The target is the TrpR like protein YerC/YecD from Candidatus Daviesbacteria.

Target sequence: MTKLSSIPVHAKRMGIFISNLWNAITLIENRDETANFFRALLTPTEIRMMAKRVQIAKMLLEGYKYEDIRNFIRVTDRTISSVNNQLQFGEGSYVKTIERLIKIEIKQQERLEGKSSILDTGPYTGKGTSEWLLGKVAAKGLNYLKRKSVITDIKESSK

Starting minibinder sequence: GDDDFDENNEDDRFDALMMLLFYMAATMKSGMSPEEQWLSFKDFLRENGYHKALEYVESLEEDS

Backbone model:
Amino acid sequence: MTKLSSIPVHAKRMGIFISNLWNAITLIENRDETANFFRALLTPTEIRMMAKRVQIAKMLLEGYKYEDIRNFIRVTDRTISSVNNQLQFGEGSYVKTIERLIKIEIKQQERLEGKSSILDTGPYTGKGTSEWLLGKVAAKGLNYLKRKSVITDIKESSK
Amino acid sequence: GDDDFDENNEDDRFDALMMLLFYMAATMKSGMSPEEQWLSFKDFLRENGYHKALEYVESLEEDS
Repeated sequence: MTKLSSIPVHAKRMGIFISNLWNAITLIENRDETANFFRALLTPTEIRMMAKRVQIAKMLLEGYKYEDIRNFIRVTDRTISSVNNQLQFGEGSYVKTIERLIKIEIKQQERLEGKSSILDTGPYTGKGTSEWLLGKVAAKGLNYLKRKSVITDIKESSK
Repeated sequence: GDDDFDENNEDDRFDALMMLLFYMAATMKSGMSPEEQWLSFKDFLRENGYHKALEYVESLEEDS
């Protein structure tokens, strides 16, 4: 057991600071507050790096190989490996969160396909060389969820 | 051990910080205080040979 009396004062502060960060994030109530909070807290570059790592996590769960992830996101294998390790931490909470993002993305894509004019007028769709890749990512997310459902059904029926 | 860590590389620094945040979140139910979690993370880096990442993480403690 680590004795608190032997912990340097500045090390005690770092644990408290990180705990406060968790509390601040937990108090955020909506997407607008989330965007404002992170834009105030992080530089634009840091936000991009965080967003890339969330996308890497999604692609890893969807079964993309490292080569495909590198081509889509322009990251190194070391970063991809780091994200893969993060998916192994804990009780699978991060995996569950990413699965929720995959489901949301699929639903949003279905709605946008019903309103195709919105996709056609977006600035990124007008310039996006990776729009077809984004469509493939959504399809991969659907395939991942289907594979997970089949595995669950197999385990249930094998009782 | 990962001696490949380069503290001058922006992605390596960010990866270390993300590992810290995931470790702190993963150990919230351990019964450890936040301070104990922080020390446990440094021990995790040391025990697994992430010595350069440990040096970087420790430099963050020197807020003035």

All structures and binding effects described here are predicted by computation, and none has been measured in a laboratory.

Is the variant with binder aspartate 15 to asparagine a weaker or stronger partner for the target? Apparently neither, by prediction. In the binder's first helix, Asp15 forms a salt bridge with target Arg53, hydrogen bonds to Thr79 and rests against Ser82. Neutral asparagine keeps only a hydrogen bond to Arg53. The binder shifts, losing salt bridges from its Asp4 and Asp11 but gaining packing on target Arg53 and Phe89, which may compensate. The starting design stays.

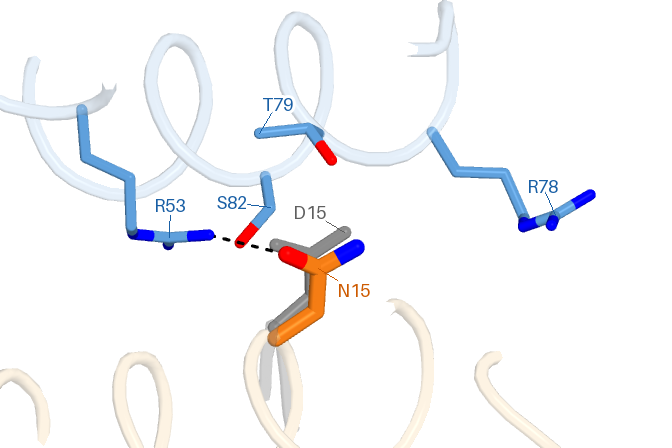
Binder aspartate 15 to asparagine, with the old side chain in gray, the new one in orange, and target Arg53, Arg78, Thr79 and Ser82 in blue. Only one of the repeated predictions is pictured each time, with dashes for its possible hydrogen bonds; the text counts only contacts that most of the models share.

Do aspartate 15 to glutamine, phenylalanine 22 to glutamate and leucine 39 to alanine together reduce the binder's hold? Yes, the predicted hold is reduced, and the variant is dropped. No reliable pose emerges, so the new contacts are unknown. Binder Phe22 normally lies against target Gln86, Phe89 and Tyr94, a largely aromatic patch that may suit a charge poorly. Leu39 only grazes the target, but the loss of Asp15's charge could also contribute.

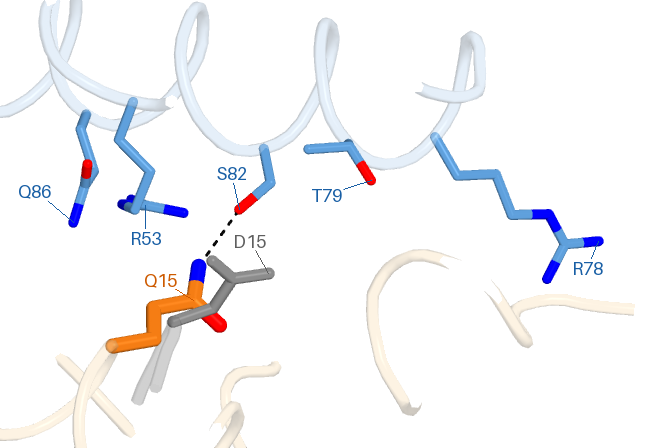
Binder aspartate 15 to glutamine, near target Arg53, Thr79, Ser82 and Gln86.

Is glutamate 35 to glycine better, worse or a tie? Far better, in the prediction. In the binder's second helix, Glu35 leans on target Ile16, whereas glycine lightly touches target Ile7, Ala11, Lys12 and Gly15. Removing the side chain probably lets the helix settle closer. Binder Glu36 now reaches target Ile7, Leu39 reaches Ala11 and Ala25 reaches Trp22, although binder Met19, Leu20 and Met24 each lose a contact. This becomes the best design so far.

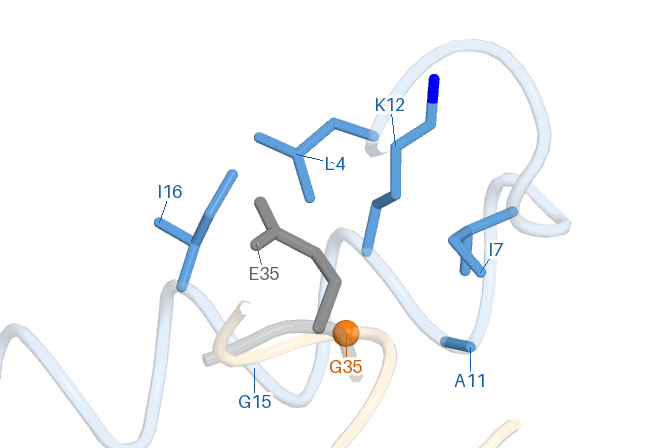
Binder glutamate 35 to glycine, near target Ile7, Ala11, Lys12, Gly15 and Ile16.

Do leucine 21 to tyrosine, phenylalanine 22 to leucine and serine 33 to alanine make a weaker or stronger partner? Much weaker, the model suggests, so none is kept. Before the change, binder Leu21 sits against target Trp22, binder Phe22 covers the patch around target Tyr94, and Ser33 lies in a loop without steady contact. The variant has no dependable pose. A bulkier, more polar residue at 21 or a missing ring at 22 could spoil the fit, but the effects cannot be separated.

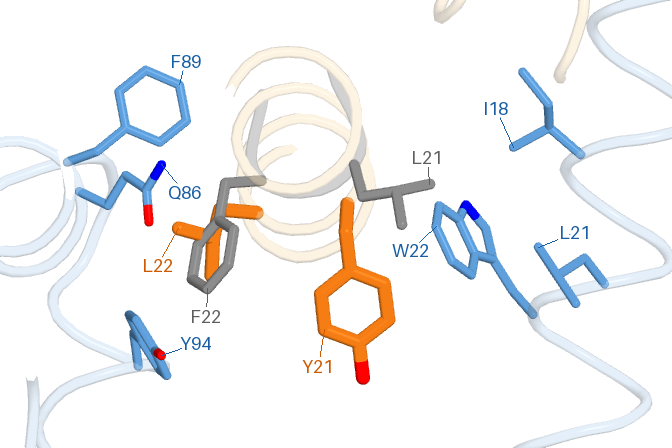
Binder phenylalanine 22 to leucine and leucine 21 to tyrosine, near target Trp22, Gln86, Phe89 and Tyr94.

Does phenylalanine 14 to glutamine loosen the binder's grip? Yes, the computed grip is far looser, and the replacement is discarded. In the first helix, Phe14 nestles among target Glu46, Met49, Met50 and Arg53. With glutamine, the binder cannot be placed with confidence. The two methionines and the carbon stems of the charged residues offer a greasy surface, which probably needs a hydrophobic partner more than a polar amide.

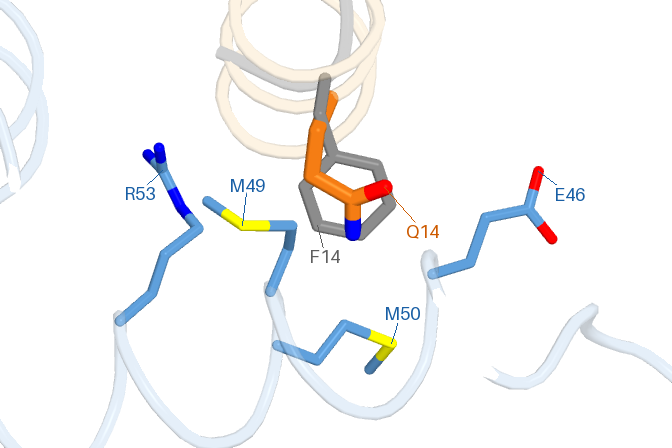
Binder phenylalanine 14 to glutamine, near target Glu46, Met49, Met50 and Arg53.

How does the variant with phenylalanine 14 to methionine, leucine 20 to isoleucine and phenylalanine 44 to tyrosine compare? It is predicted to be better, and becomes the best design so far. Binder Met14 meets the same four target residues as the ring did. Positions 20 and 44 had no steady contact, but Ile20 now brushes target Ile18, and Tyr44, in the second helix, lies against target Phe89. Binder Tyr23 and Ala26 also reach Phe89, while Asp15 lets go of target Thr79 and Ser82. This variant alone cannot show which replacement helps.

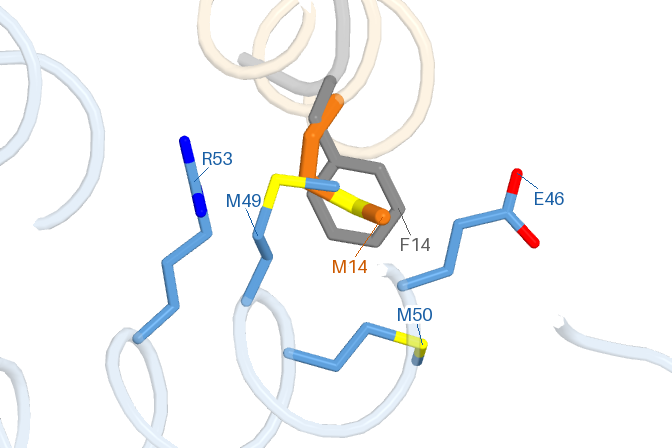
Binder phenylalanine 14 to methionine, near target Glu46, Met49, Met50 and Arg53.

Is the partner weaker or stronger with methionine 14 to phenylalanine alone? Weaker, it appears from the prediction, so methionine stays. This reversal isolates position 14 and shows that methionine contributes to the preceding gain. Both side chains touch target Glu46, Met49, Met50 and Arg53, so the contacts do not explain the difference. A flexible hydrophobic chain may simply fit this surface more closely than a rigid ring.

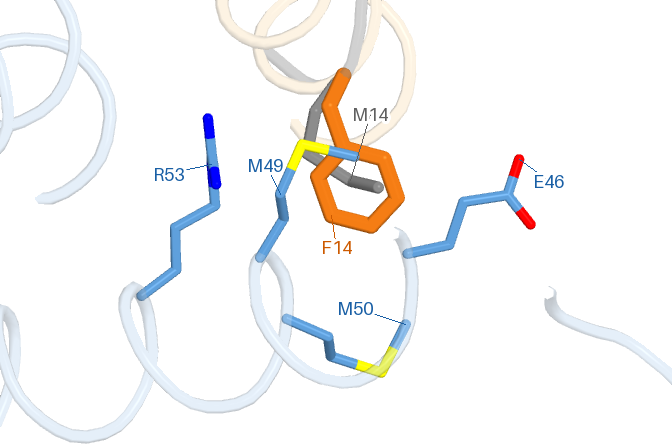
Binder methionine 14 to phenylalanine, near target Glu46, Met49, Met50 and Arg53.

Do glutamate 10 to aspartate, methionine 14 to phenylalanine and aspartate 15 to alanine weaken the hold? Yes, the modelled hold is reduced, and they are set aside. Binder Glu10 rests on target Met49, which the shorter aspartate scarcely reaches. Ala15 cannot form a salt bridge with target Arg53, and binder Asp11 loses its bonds to that arginine too. Phe14 keeps the same neighbors but is already unfavorable by itself, so the cost of the other replacements is unclear.

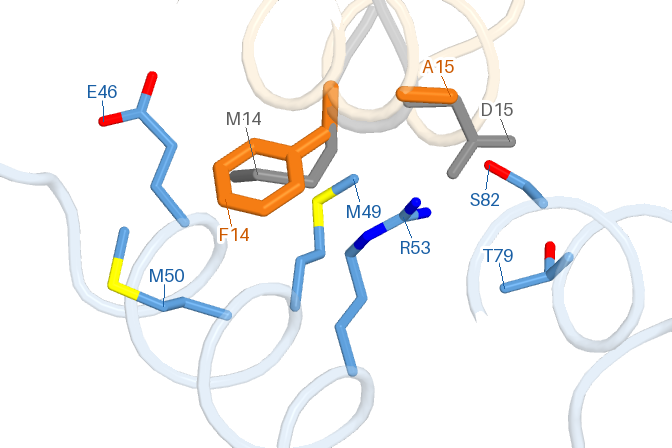
Binder methionine 14 to phenylalanine and aspartate 15 to alanine, near target Met49, Met50, Arg53 and Ser82.

Are glutamate 10 to leucine, aspartate 12 to glutamate and glutamate 61 to lysine together better, worse or a tie? Far worse, as computed, and none is carried forward. In the best design so far, binder Glu10 touches target Met49, Asp12 pairs with target Arg78, and Glu61, in the third helix, rests on target His10. The variant yields no trustworthy pose. Losing two negative charges beside a target rich in basic residues may hurt, as may lengthening the partner of Arg78.

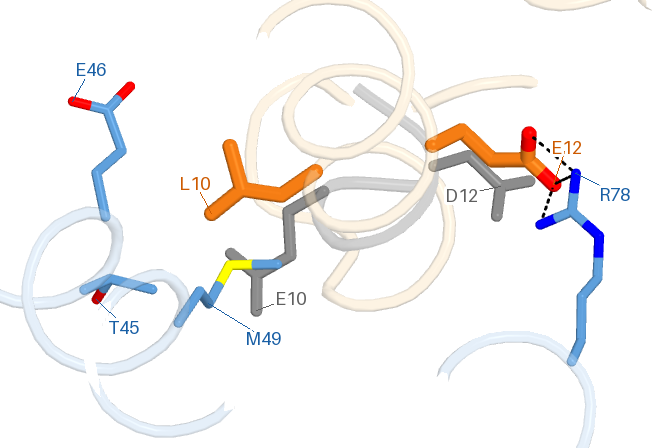
Binder glutamate 10 to leucine and aspartate 12 to glutamate, near target Glu46, Met49 and Arg78.

Do aspartate 11 to glutamate and alanine 53 to lysine give a weaker or stronger partner? Stronger, the prediction indicates, making this the best design so far. Binder Asp11 has a salt bridge and a backbone hydrogen bond to target Arg53. The longer glutamate keeps the bridge, gives up the hydrogen bond and adds packing on target Met49. Binder Asp15 gains a hydrogen bond to target Ser82, while Asp4 loses one to Arg78. The binder's own position 53, in the third helix, has no steady contact either way, so Glu11 is the likelier cause, though it is not tested alone.

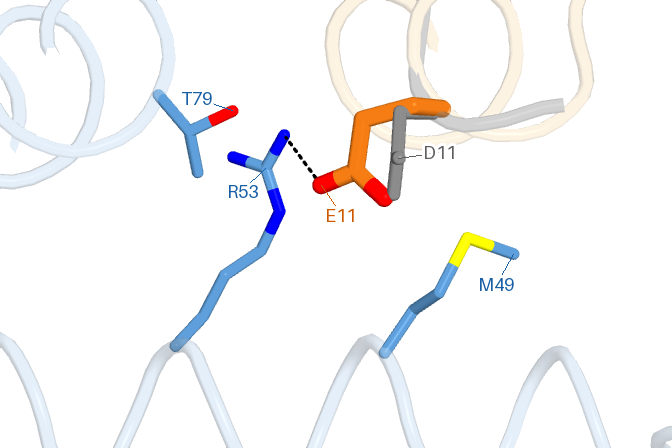
Binder aspartate 11 to glutamate, near target Met49, Arg53 and Thr79.

Is the hold reduced by isoleucine 20 to tyrosine with alanine 25 to phenylalanine? Yes, a large reduction is predicted, and both are left behind. Binder Tyr20 meets target Ile18 more fully than isoleucine does. However, Phe25 lies against target Ser93 and Tyr94, instead of Trp22 as alanine does. Binder Met18 loses target Met50, and Met28 loses Trp22. The two large rings may disturb the seating of the first helix.

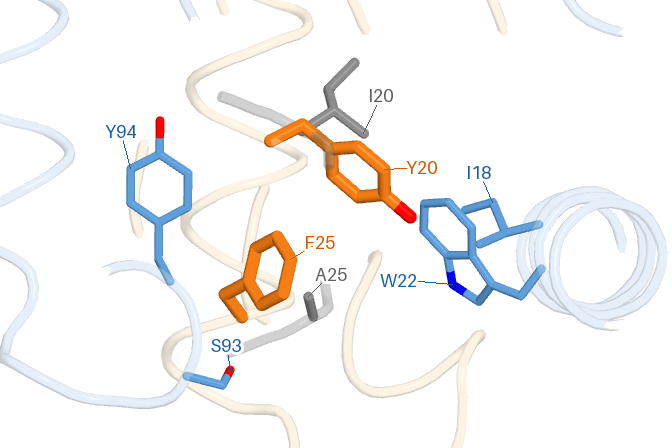
Binder alanine 25 to phenylalanine and isoleucine 20 to tyrosine, near target Ile18, Trp22, Ser93 and Tyr94.

Does methionine 18 to asparagine come out better, worse or tied? Far worse, by prediction, so Met18 remains. One helical turn from Met14, it rests on target Met50 and Arg53. The shorter, polar asparagine touches only Arg53. Binder Glu11 also loses its salt bridge to that arginine, and Tyr23 loses target Phe89. Hydrophobic contact with Met50 seems to help steady the whole helix.

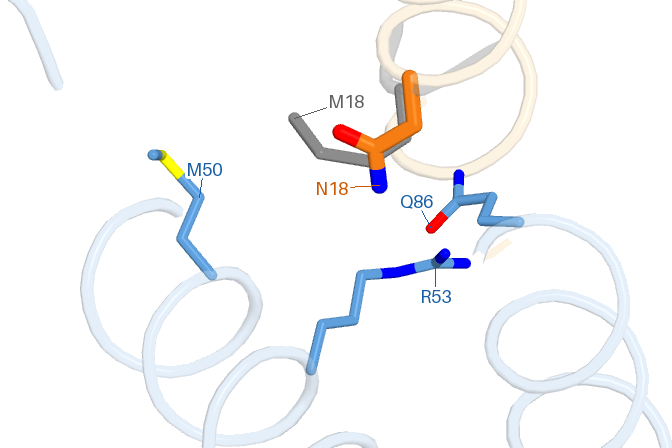
Binder methionine 18 to asparagine, near target Met50, Arg53 and Gln86.

Is the variant with methionine 18 to phenylalanine and leucine 21 to phenylalanine a weaker or stronger partner? Weaker, according to the model, and it is not kept. Binder Phe18 retains target Met50 and Arg53 and adds Gln86, while Phe21 retains target Trp22 and adds the target's Leu21. Binder Glu11 gains a backbone hydrogen bond to Arg53, but Ala25 loses Trp22. These mostly added contacts do not explain the decline, though either ring might crowd the interface.

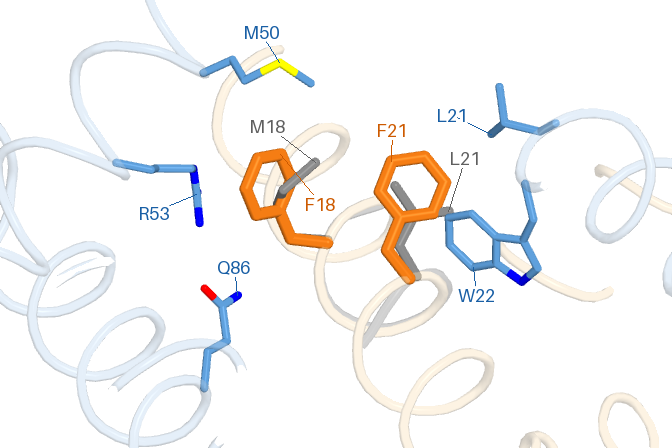
Binder methionine 18 to phenylalanine and leucine 21 to phenylalanine, near target Leu21, Trp22, Met50, Arg53 and Gln86.

Do glutamate 11 to isoleucine, aspartate 15 to alanine and methionine 18 to glutamate lessen the binder's hold? Yes, the expected hold falls sharply, and the variant is dropped. No convincing pose is found. The replacements remove both acids that pair with target Arg53 and put a charge where binder Met18 touches target Met50. Either change could be costly, and their shares are unknown.

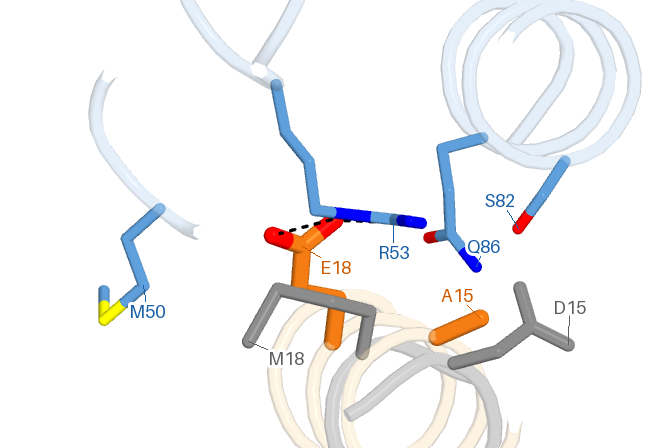
Binder methionine 18 to glutamate and aspartate 15 to alanine, near target Met50, Arg53, Ser82 and Gln86.

Is glutamate 62 to lysine better, worse or a tie? About a tie in the prediction, so Glu62 stays. Neither side chain at this third-helix position touches the target steadily, which probably explains why reversing the charge matters so little. Binder Asp4 regains its backbone hydrogen bond to target Arg78 without clear benefit.

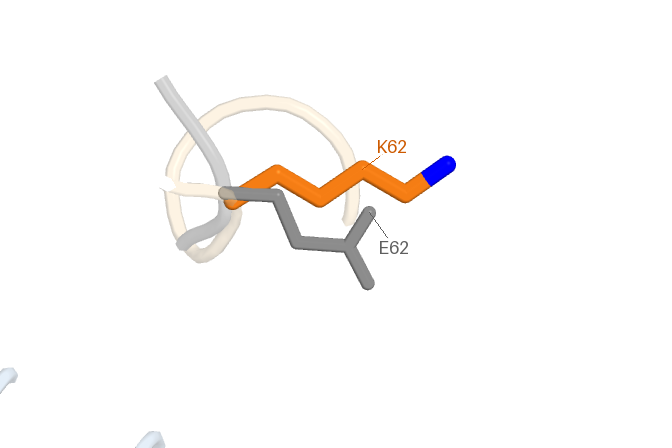
Binder glutamate 62 to lysine, with no target residue close enough to be drawn.

Does glutamate 61 to aspartate make a weaker or stronger partner? Weaker, the computation suggests, so Glu61 is retained. It rests on target His10, whereas the shorter aspartate only skims His10, Ala11 and Met14. Binder Glu36 loses target Ile7 and Trp38 loses Ala11, although Asp4, Pro34 and Trp38 pick up other contacts. Since the charge is unchanged, reach seems to matter here.

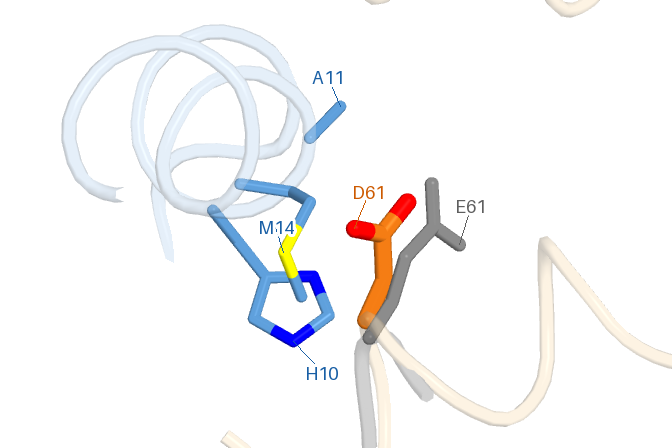
Binder glutamate 61 to aspartate, near target His10, Ala11 and Met14.

The best design overall is predicted to bind far better than the start, with a confidently modelled interface. It carries glutamate 35 to glycine, phenylalanine 14 to methionine, leucine 20 to isoleucine, phenylalanine 44 to tyrosine, aspartate 11 to glutamate and alanine 53 to lysine.

Final sequence: GDDDFDENNEEDRMDALMMILFYMAATMKSGMSPGEQWLSFKDYLRENGYHKKLEYVESLEEDS

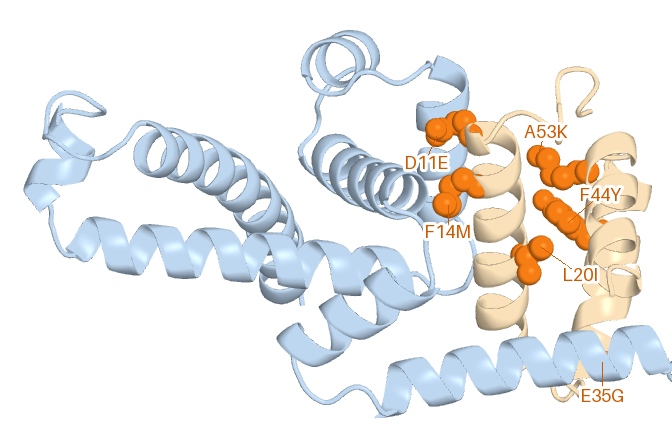
The whole final complex, with the target in pale blue, the binder in pale orange and the side chains that differ from the start as orange spheres.

What does this target want from a binder? The predictions favor flexible hydrophobic side chains at binder positions 14 and 18, with methionines lying over target Met50 and Arg53. Around them they favor acids, with Glu11 and Asp15 paired to target Arg53 and Asp12 to Arg78, although asparagine at 15 is tolerated in the starting design. Further along, binder Leu21, Ala25 and Met28 meet target Trp22, while Phe22, Tyr23 and Ala26 cover target Gln86, Phe89 and Tyr94. At the target's N-terminal end, the predictions favor glycine at binder position 35, with Trp38 and Leu39 packed nearby, and a glutamate at 61 long enough to reach target His10.

They disfavor polar side chains at binder positions 14 and 18 and a shorter acid at 61. Added aromatic bulk at 18, 20, 21 and 25 also fares poorly, though only combinations are tried, so touching more of the target is no guarantee of a better predicted fit.